User: The target is a glutaredoxin from Bacillota, with this sequence: MKKITAFYLTGCPYCANAKKALKDLIAENPEYGKVEIDWIEETQHPDLVAGHQYYYDPSMFDGFHKLYEAQPGESFEETKANVRRVLDYALKY

The starting binder is a nanobody: QVQLQESGGGLVQPGGSLRLSCAASGTISEIFFMGWYRQAPGKERELVASIFYDGTTNYAESVEGRFTISRDNVKNTLYLQMNSLKPEDTAMYYCRDGHYRSWGQGTQVTVSS

Structure prediction before any mutation:
Amino acid sequence: MKKITAFYLTGCPYCANAKKALKDLIAENPEYGKVEIDWIEETQHPDLVAGHQYYYDPSMFDGFHKLYEAQPGESFEETKANVRRVLDYALKY
Amino acid sequence: QVQLQESGGGLVQPGGSLRLSCAASGTISEIFFMGWYRQAPGKERELVASIFYDGTTNYAESVEGRFTISRDNVKNTLYLQMNSLKPEDTAMYYCRDGHYRSWGQGTQVTVSS
């Protein structure tokens, strides 16, 4: 099972949507709650952000391998589908 | 890349007002998230206000109703209007872009009688 690093920004609505989607996904499938996600606020931990290539928040990584990066105009349902794919990835490996 | 420079800080009495500006060297219309942050001596840097590309704003509870963030994409400038200033608003104020993750150098705001 892979540990996921999720970079976010305080005040970002897409970050709030991803966190809500995660909560909903765990309620639908408790196996998703086994995935360890390390939520890192990027302004507080620039040392941990270093070396990760992304422009939009949230962005989710396995090490330096980007799994998901939010895109402008993303709906909640699109965000939820993307977060589900990250969780499925983490459980598989 | 974008270079950011803050201005408009200064010494002001409690209850006073200041308007901070953040001039950008590049175009900011493509930057989806910009914010004002502050750091008081001995404290962590905190988000004060942010503005998203669609005009959505967010404020720290301590400043809500007193501060207003805005952006002018023609002038490539981010603003923070600060009204009803209190001594606890004393800090170094920084602007930051959420796309390139650039910081300005900061502008000092001091609220003292």
């Amino acid at each position: 099972m892979k540990k996921i690093t999720a970079f976010y920004l305080t005040g970002c609505p897409y970050c709030a949507n991803a966190k809500k989607a995660l909560k909903d996904l765990i309620a639908e499938n408790p196996e998703y709650g086994k995935v360890e996600i390390d939520w890192i606020e990027e302004t507080q931990h620039p040392d941990l952000v270093a070396g990760h290539q992304y422009y939009y928040d949230p962005s989710m990584f396995d090490g330096f391998h980007k799994l998901y990066e939010a895109q402008p105009g993303e709906s909640f349902e699109e965000t939820k589908a993307n977060v589900r794919r990250v969780l499925d990835y983490a459980l598989k490996y | 890349q974008v270079q950011l420079q803050e201005s408009g800080g200064g010494l002001v009495q409690p209850g006073g007002s200041l308007r901070l500006s953040c001039a950008a060297s590049g175009t900011i219309s493509e930057i989806f998230f910009m914010g004002w942050y502050r750091q008081a001596p001995g404290k962590e840097r905190e988000l004060v206000a942010s503005i998203f590309y669609d005009g959505t704003t967010n404020y720290a509870e301590s400043v809500e109703g007193r501060f207003t963030i805005s952006r002018d994409n023609v002038k490539n400038t981010l603003y923070l209007q600060m009204n009803s200033l209190k001594p606890e608003d004393t800090a170094m104020y920084y602007c930051r872009d959420g796309h390139y993750r650039s910081w300005g150098q900061g502008t000092q705001v001091t609220v003292s009688s």

Where do they meet?

Model: The nanobody covers the target's Leu9 to Tyr14, the helical Glu42 to Gln44, and loops bearing Tyr54 to Asp57, Pro72 and Gly73. Numbering runs sequentially along each chain, without an antibody scheme. All structures and binding outcomes here are model predictions, with no experiment behind them.

User: Each candidate alters the incumbent, the best binder so far. What does Y53L/G98F do?

Model: It comes out far behind the start in the prediction, with no reliable pose. The binder's Tyr53, in CDR2, hydrogen-bonds to the backbone of target Gly73, which a leucine side chain cannot do. Gly98, in CDR3, only grazes target Leu9, Tyr55 and Asp57, and a ring may not fit there. Either replacement could be responsible.

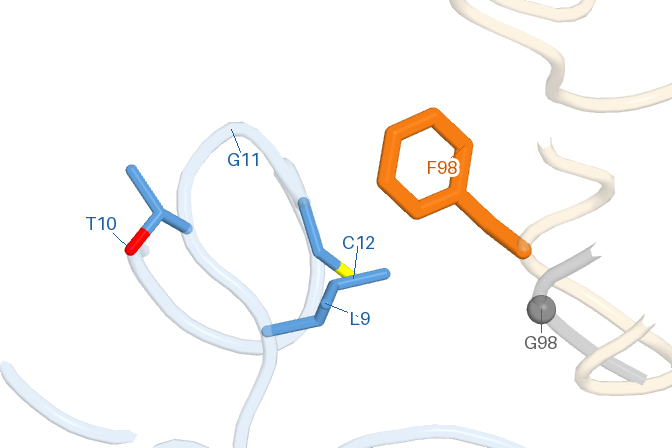
G98F beside target Leu9 to Cys12, with the old side chain gray, the new one orange and target residues blue. Dashes in these pictures mark polar contacts in a single prediction; a bond that most other predictions lack is treated as absent in the text.

User: And Y53W/R96P?

Model: This scores below the start, and its placement is uncertain. Tryptophan keeps a ring at 53 but lacks the hydroxyl. In CDR3, proline cannot reproduce Arg96's salt bridge with target Glu42, and it constrains the backbone. The two effects cannot be separated.

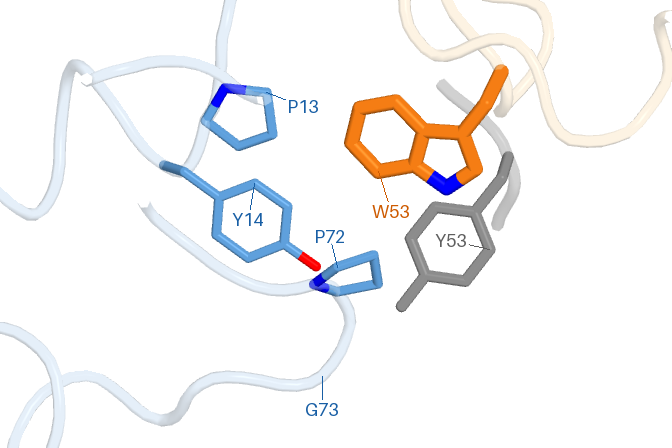
Y53W near target Pro13, Tyr14, Pro72 and Gly73.

User: What about H99Y in CDR3?

Model: It comes out far ahead in the prediction and becomes the incumbent. Like histidine, Tyr99 rests against target Tyr55 and Tyr56, and its larger ring may fit that aromatic surface better. CDR1 adjusts too: Glu30 gains a hydrogen bond to target Tyr56, while Phe32 trades target Pro72 for Tyr14 and Asp57.

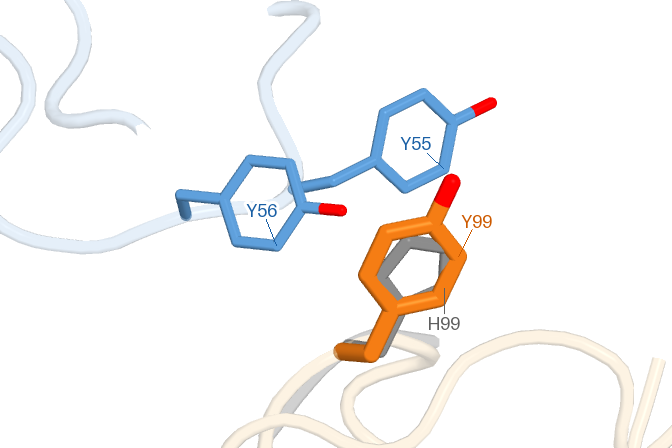
H99Y beside target Tyr55 and Tyr56.

User: How does Y99F compare?

Model: It is inferior by the score. Phe99 meets the same target tyrosines, but the binder's Phe32 returns to target Pro72, leaving Tyr14 and Asp57, and the binder's Tyr53 stops packing against Tyr14. The hydroxyl seems to matter, though no hydrogen bond from it to the target explains why.

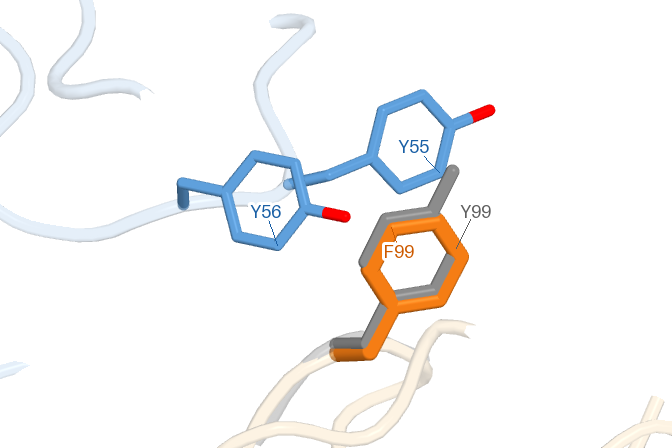
Y99F beside target Tyr55 and Tyr56.

User: And the pair Y53S/Y99F?

Model: That scores far below the incumbent, without a dependable pose. The incumbent's Tyr53 lies against target Tyr14 and Pro72 and hydrogen-bonds to Tyr14 and the Gly73 backbone. Serine is probably too short for this. Since Y99F alone costs less and keeps a pose, Ser53 likely adds to the damage.

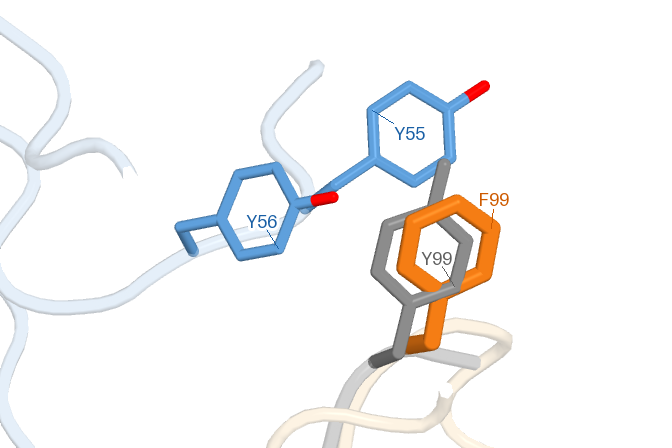
Y99F with target Tyr55 and Tyr56.

User: What happens with Y53N alone?

Model: It falls far behind in the prediction, and the binder cannot be placed with confidence. Asparagine can form hydrogen bonds but has neither tyrosine's reach nor its broad face. This isolates position 53, suggesting that polarity alone is insufficient beside target Tyr14, Pro72 and Gly73.

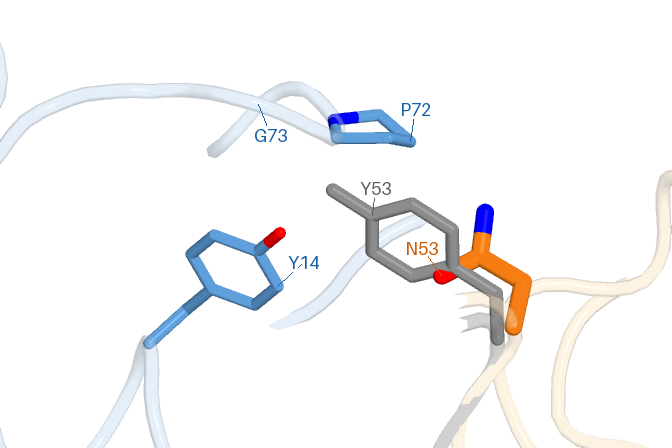
Y53N near target Tyr14, Pro72 and Gly73.

User: What about F32P/F33T in CDR1?

Model: By the score, it is far inferior. Phe32 touches target Tyr14, Tyr56 and Asp57, whereas proline keeps only Tyr56. Phe33 covers target Leu9, Gly11 and Cys12, whereas threonine keeps only Leu9. Shrinking both rings plausibly leaves the middle of the site poorly filled, though neither replacement is tested alone.

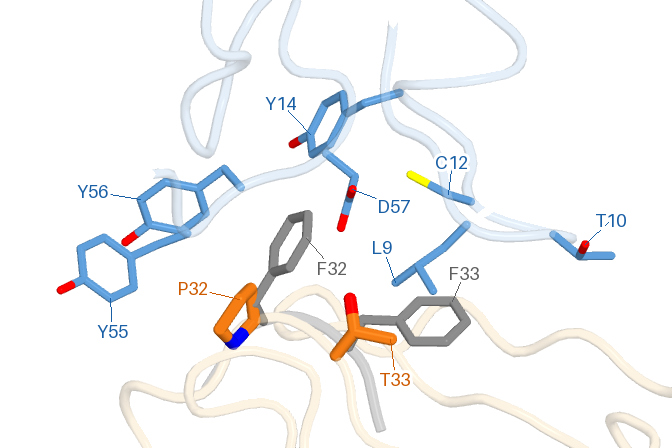
F32P and F33T among target Leu9, Cys12, Tyr14, Tyr56 and Asp57.

User: How does R96F/R101H in CDR3 fare?

Model: It scores above the incumbent, and both replacements carry forward. Phe96 gives up the salt bridge to target Glu42 but still packs against Glu42 and Thr43, and adds the nonpolar Leu9. His101 loses arginine's contact with target Val49, keeps the hydrogen bond to the Tyr54 backbone, and adds bonds to Glu42 and the Tyr55 backbone. Glu42 thus retains a polar partner, which may make the salt bridge dispensable.

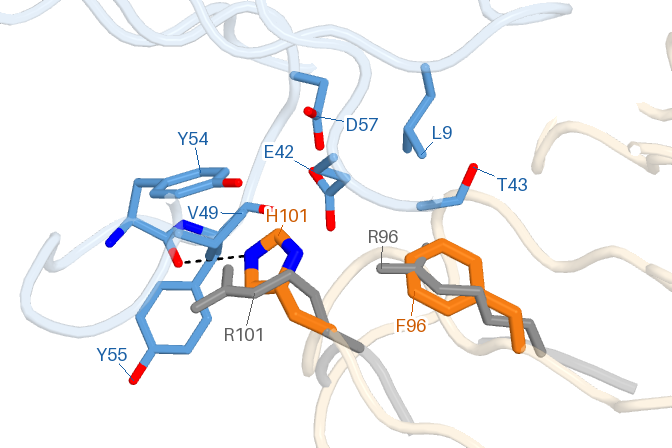
R96F and R101H with target Leu9, Glu42, Thr43, Tyr54 and Tyr55.

User: And F32Y/N58Y?

Model: This candidate is superior by the score and takes over as incumbent. Tyr32 still lies against target Tyr14 and Tyr56, adds Pro72, and hydrogen-bonds to the Asp57 backbone where phenylalanine only packed on that residue. In CDR2, Tyr58 extends asparagine's contact with target Gly11 to Thr10. The new bond and the wider coverage could each contribute.

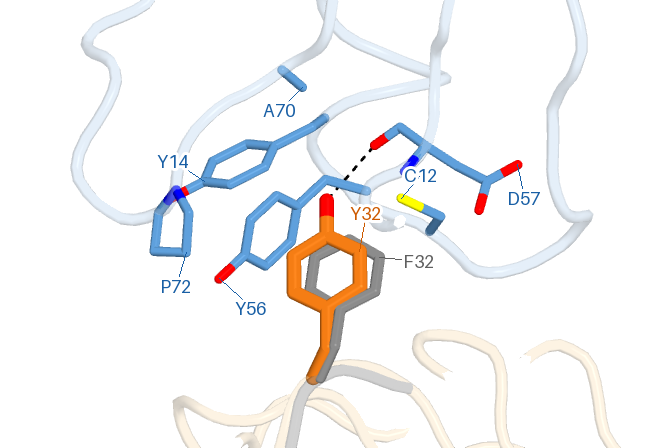
F32Y among target Tyr14, Tyr56, Asp57 and Pro72.

User: What if H101R restores the arginine?

Model: It scores about level, so His101 stays. Arginine forms salt bridges with target Glu42 and Asp57 and keeps the bonds to the Tyr54 and Tyr55 backbone, while the binder's Phe96 loses touch with Glu42. The added charge pairing brings no net predicted gain, perhaps because burying charges costs their hydration. The tie also hints that Phe96 drove the gain from R96F/R101H.

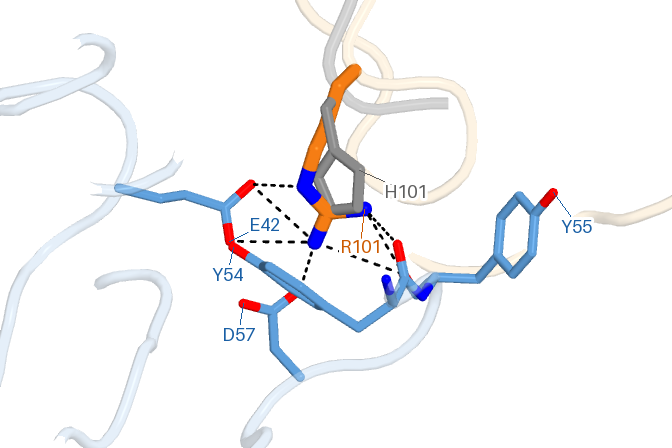
H101R with target Glu42, Tyr54, Tyr55 and Asp57.

User: What does Y32V/F96T do?

Model: The prediction puts it far behind, with no trustworthy pose. Both rings give way to short, branched side chains. Valine probably cannot span target Tyr14, Tyr56 and Pro72, and threonine offers less nonpolar surface to target Leu9. Their separate costs are unknown.

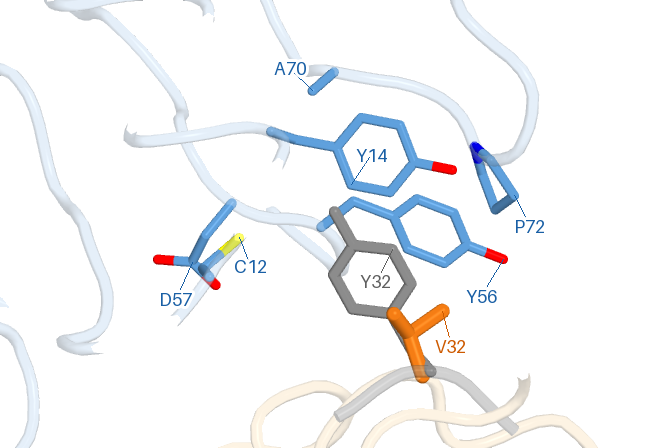
Y32V near target Tyr14, Tyr56, Asp57 and Pro72.

User: And Y32F/F96R, which returns both to their starting residues?

Model: It scores far below the incumbent. Phe32 loses target Pro72 and the bond to the Asp57 backbone. Arg96 regains the salt bridge with target Glu42 but leaves Leu9, and the binder's His101 loses its packing against Glu42 and its bond to the Tyr55 backbone. The salt bridge apparently does not make up for these losses.

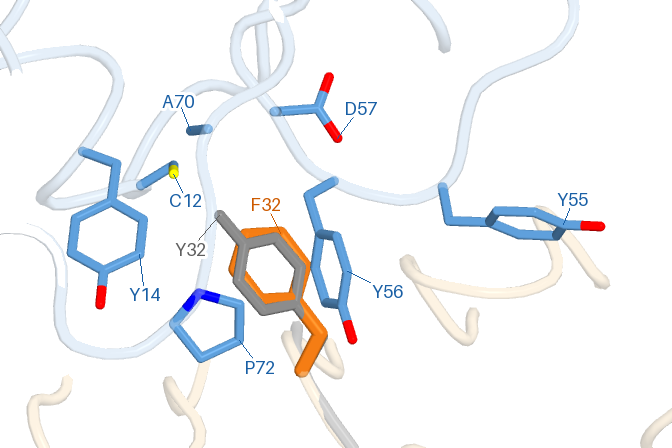
Y32F among target Tyr14, Tyr56, Asp57 and Pro72.

User: How about E30M/Y32L?

Model: The prediction is essentially a tie, and the incumbent stays. Glu30 packs against and hydrogen-bonds to target Tyr56, while Met30 bonds to it through its own backbone. Leu32 keeps target Tyr56 and Pro72 but loses Tyr14 and Asp57, and the binder's Phe52 and Tyr53 shed some packing. The contacts do not explain the tie, but a ring at 32 seems optional, at least alongside Met30.

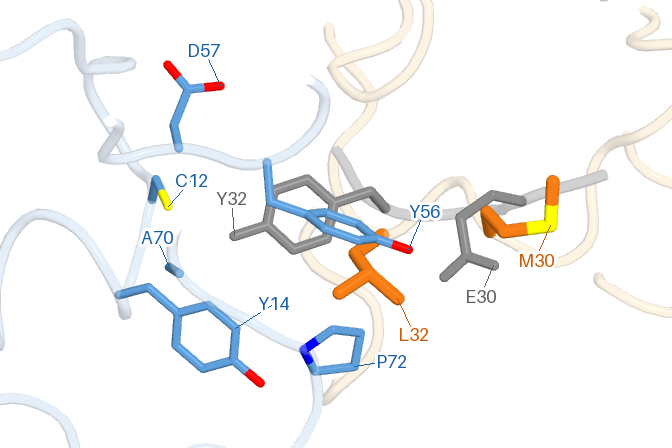
E30M and Y32L near target Tyr14, Tyr56, Asp57 and Pro72.

User: What about F52A in CDR2?

Model: It comes out behind in the prediction. Phe52 covers target Cys12, Pro13 and Tyr14, while alanine reaches only Pro13. Neighboring Tyr53 picks up Pro13 but loses target Pro72 and its hydrogen bond to Tyr14. The ring at 52 probably both covers this patch and positions its neighbor.

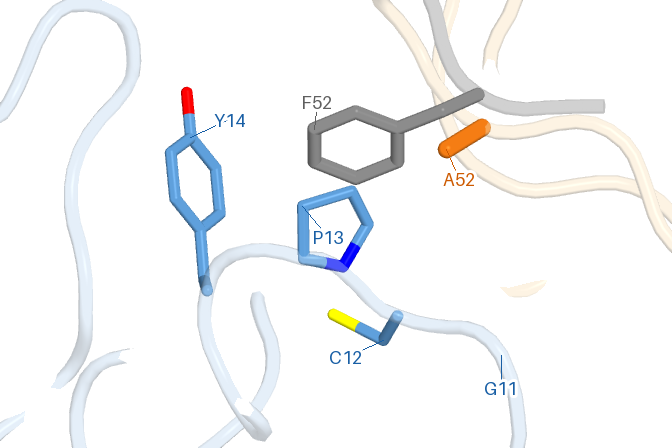
F52A beside target Gly11 to Tyr14.

User: And Y99V/H101K?

Model: The pair is inferior by the score. Val99 keeps target Tyr55 but loses Tyr56, as does the binder's Glu30. Lys101 forms salt bridges with target Glu42 and Asp57, yet drops the bond to the Tyr54 backbone. Since arginine is tolerated at 101, the smaller residue at 99 is a reasonable suspect, though lysine may share the blame.

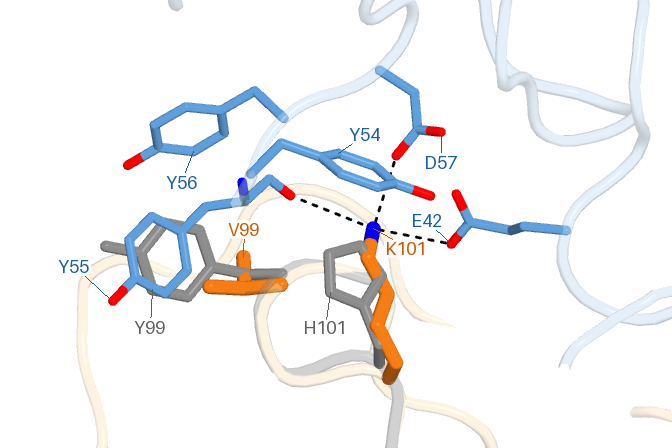
Y99V and H101K with target Glu42 and Tyr54 to Asp57.

User: How does Y32F/T56I do?

Model: It scores below the incumbent. Phe32 again lacks target Pro72 and the bond to the Asp57 backbone. In CDR2, isoleucine touches target Pro13 just as the binder's Thr56 does. The visible losses are at 32, but the binder's position 56 also loses a hydroxyl, so the cause stays open.

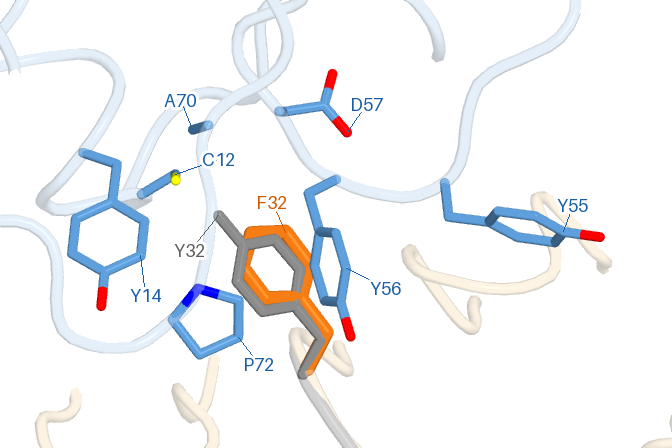
Y32F with target Tyr14, Tyr56, Asp57 and Pro72.

User: What does E30P change?

Model: It lands behind in the prediction. Proline makes only glancing contact with target Tyr56 and loses the hydrogen bond. The binder's Tyr32 also leaves target Tyr14 and Pro72, and new binder contacts with Tyr55 and Asp57 do not compensate. Methionine is tolerated here alongside Leu32, so proline's rigid backbone may matter more than the lost charge.

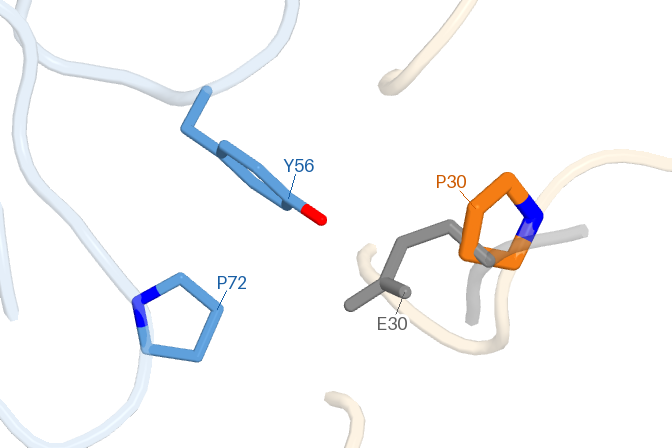
E30P near target Tyr56 and Pro72.

User: And T56P?

Model: That is far inferior by the score. The binder's Thr56 touches target Pro13, whereas proline keeps no lasting contact. In CDR1, Tyr32 loses target Tyr14 and Pro72, and Phe33 loses Gly11. Such distant effects suggest that proline distorts CDR2 and shifts how the binder sits.

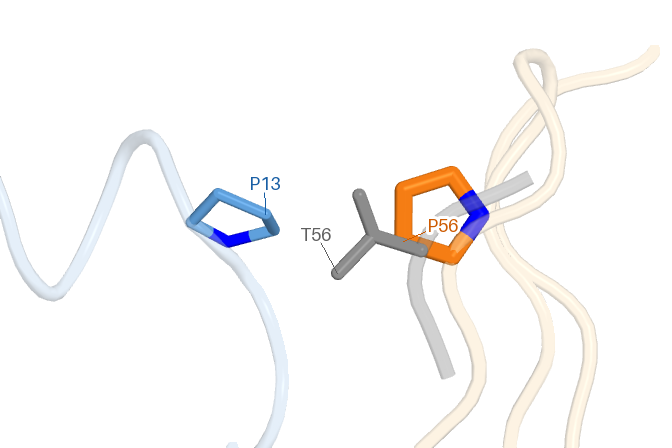
T56P beside target Pro13.

User: Which design is best overall?

Model: The one carrying F32Y/N58Y/R96F/H99Y/R101H, which comes out far ahead of the start and has a confidently predicted interface: QVQLQESGGGLVQPGGSLRLSCAASGTISEIYFMGWYRQAPGKERELVASIFYDGTTYYAESVEGRFTISRDNVKNTLYLQMNSLKPEDTAMYYCFDGYYHSWGQGTQVTVSS

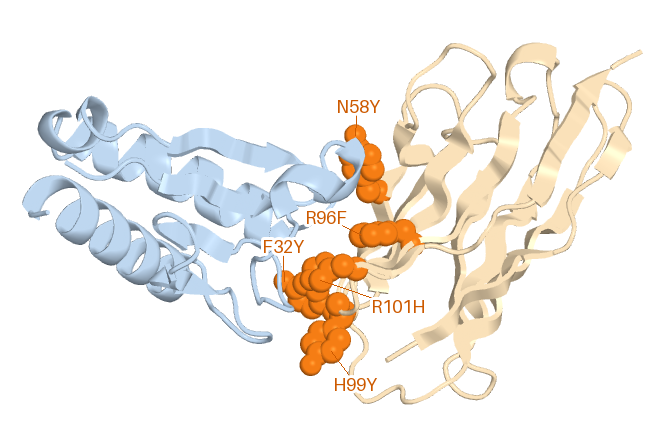
The whole final complex, with the target pale blue, the binder pale orange and side chains that differ from the start as orange spheres.

User: So what does this target want from a binder?

Model: The predictions favor broad aromatic coverage with well-placed hydrogen bonds. Tyrosine at binder position 99 suits target Tyr55 and Tyr56, and tyrosine at 53 joins target Tyr14, Pro72 and Gly73. Phenylalanine at 52 covers target Cys12 to Tyr14. With support only from paired replacements, the predictions also favor phenylalanine at 33 and 96 around target Leu9, tyrosine at 58 over target Thr10 and Gly11, and tyrosine at 32, where leucine with Met30 does about as well.

At binder position 101, histidine or arginine can engage target Glu42 and the backbone of Tyr54 and Tyr55. The framework's Tyr37, Arg45, Leu47 and Trp103 contact target Thr10, Thr43 and Gln44, but their importance is untested.

The predictions argue against small side chains at the aromatic positions, phenylalanine at 99, proline at binder positions 30 and 56, and giving up packing for the sake of a salt bridge.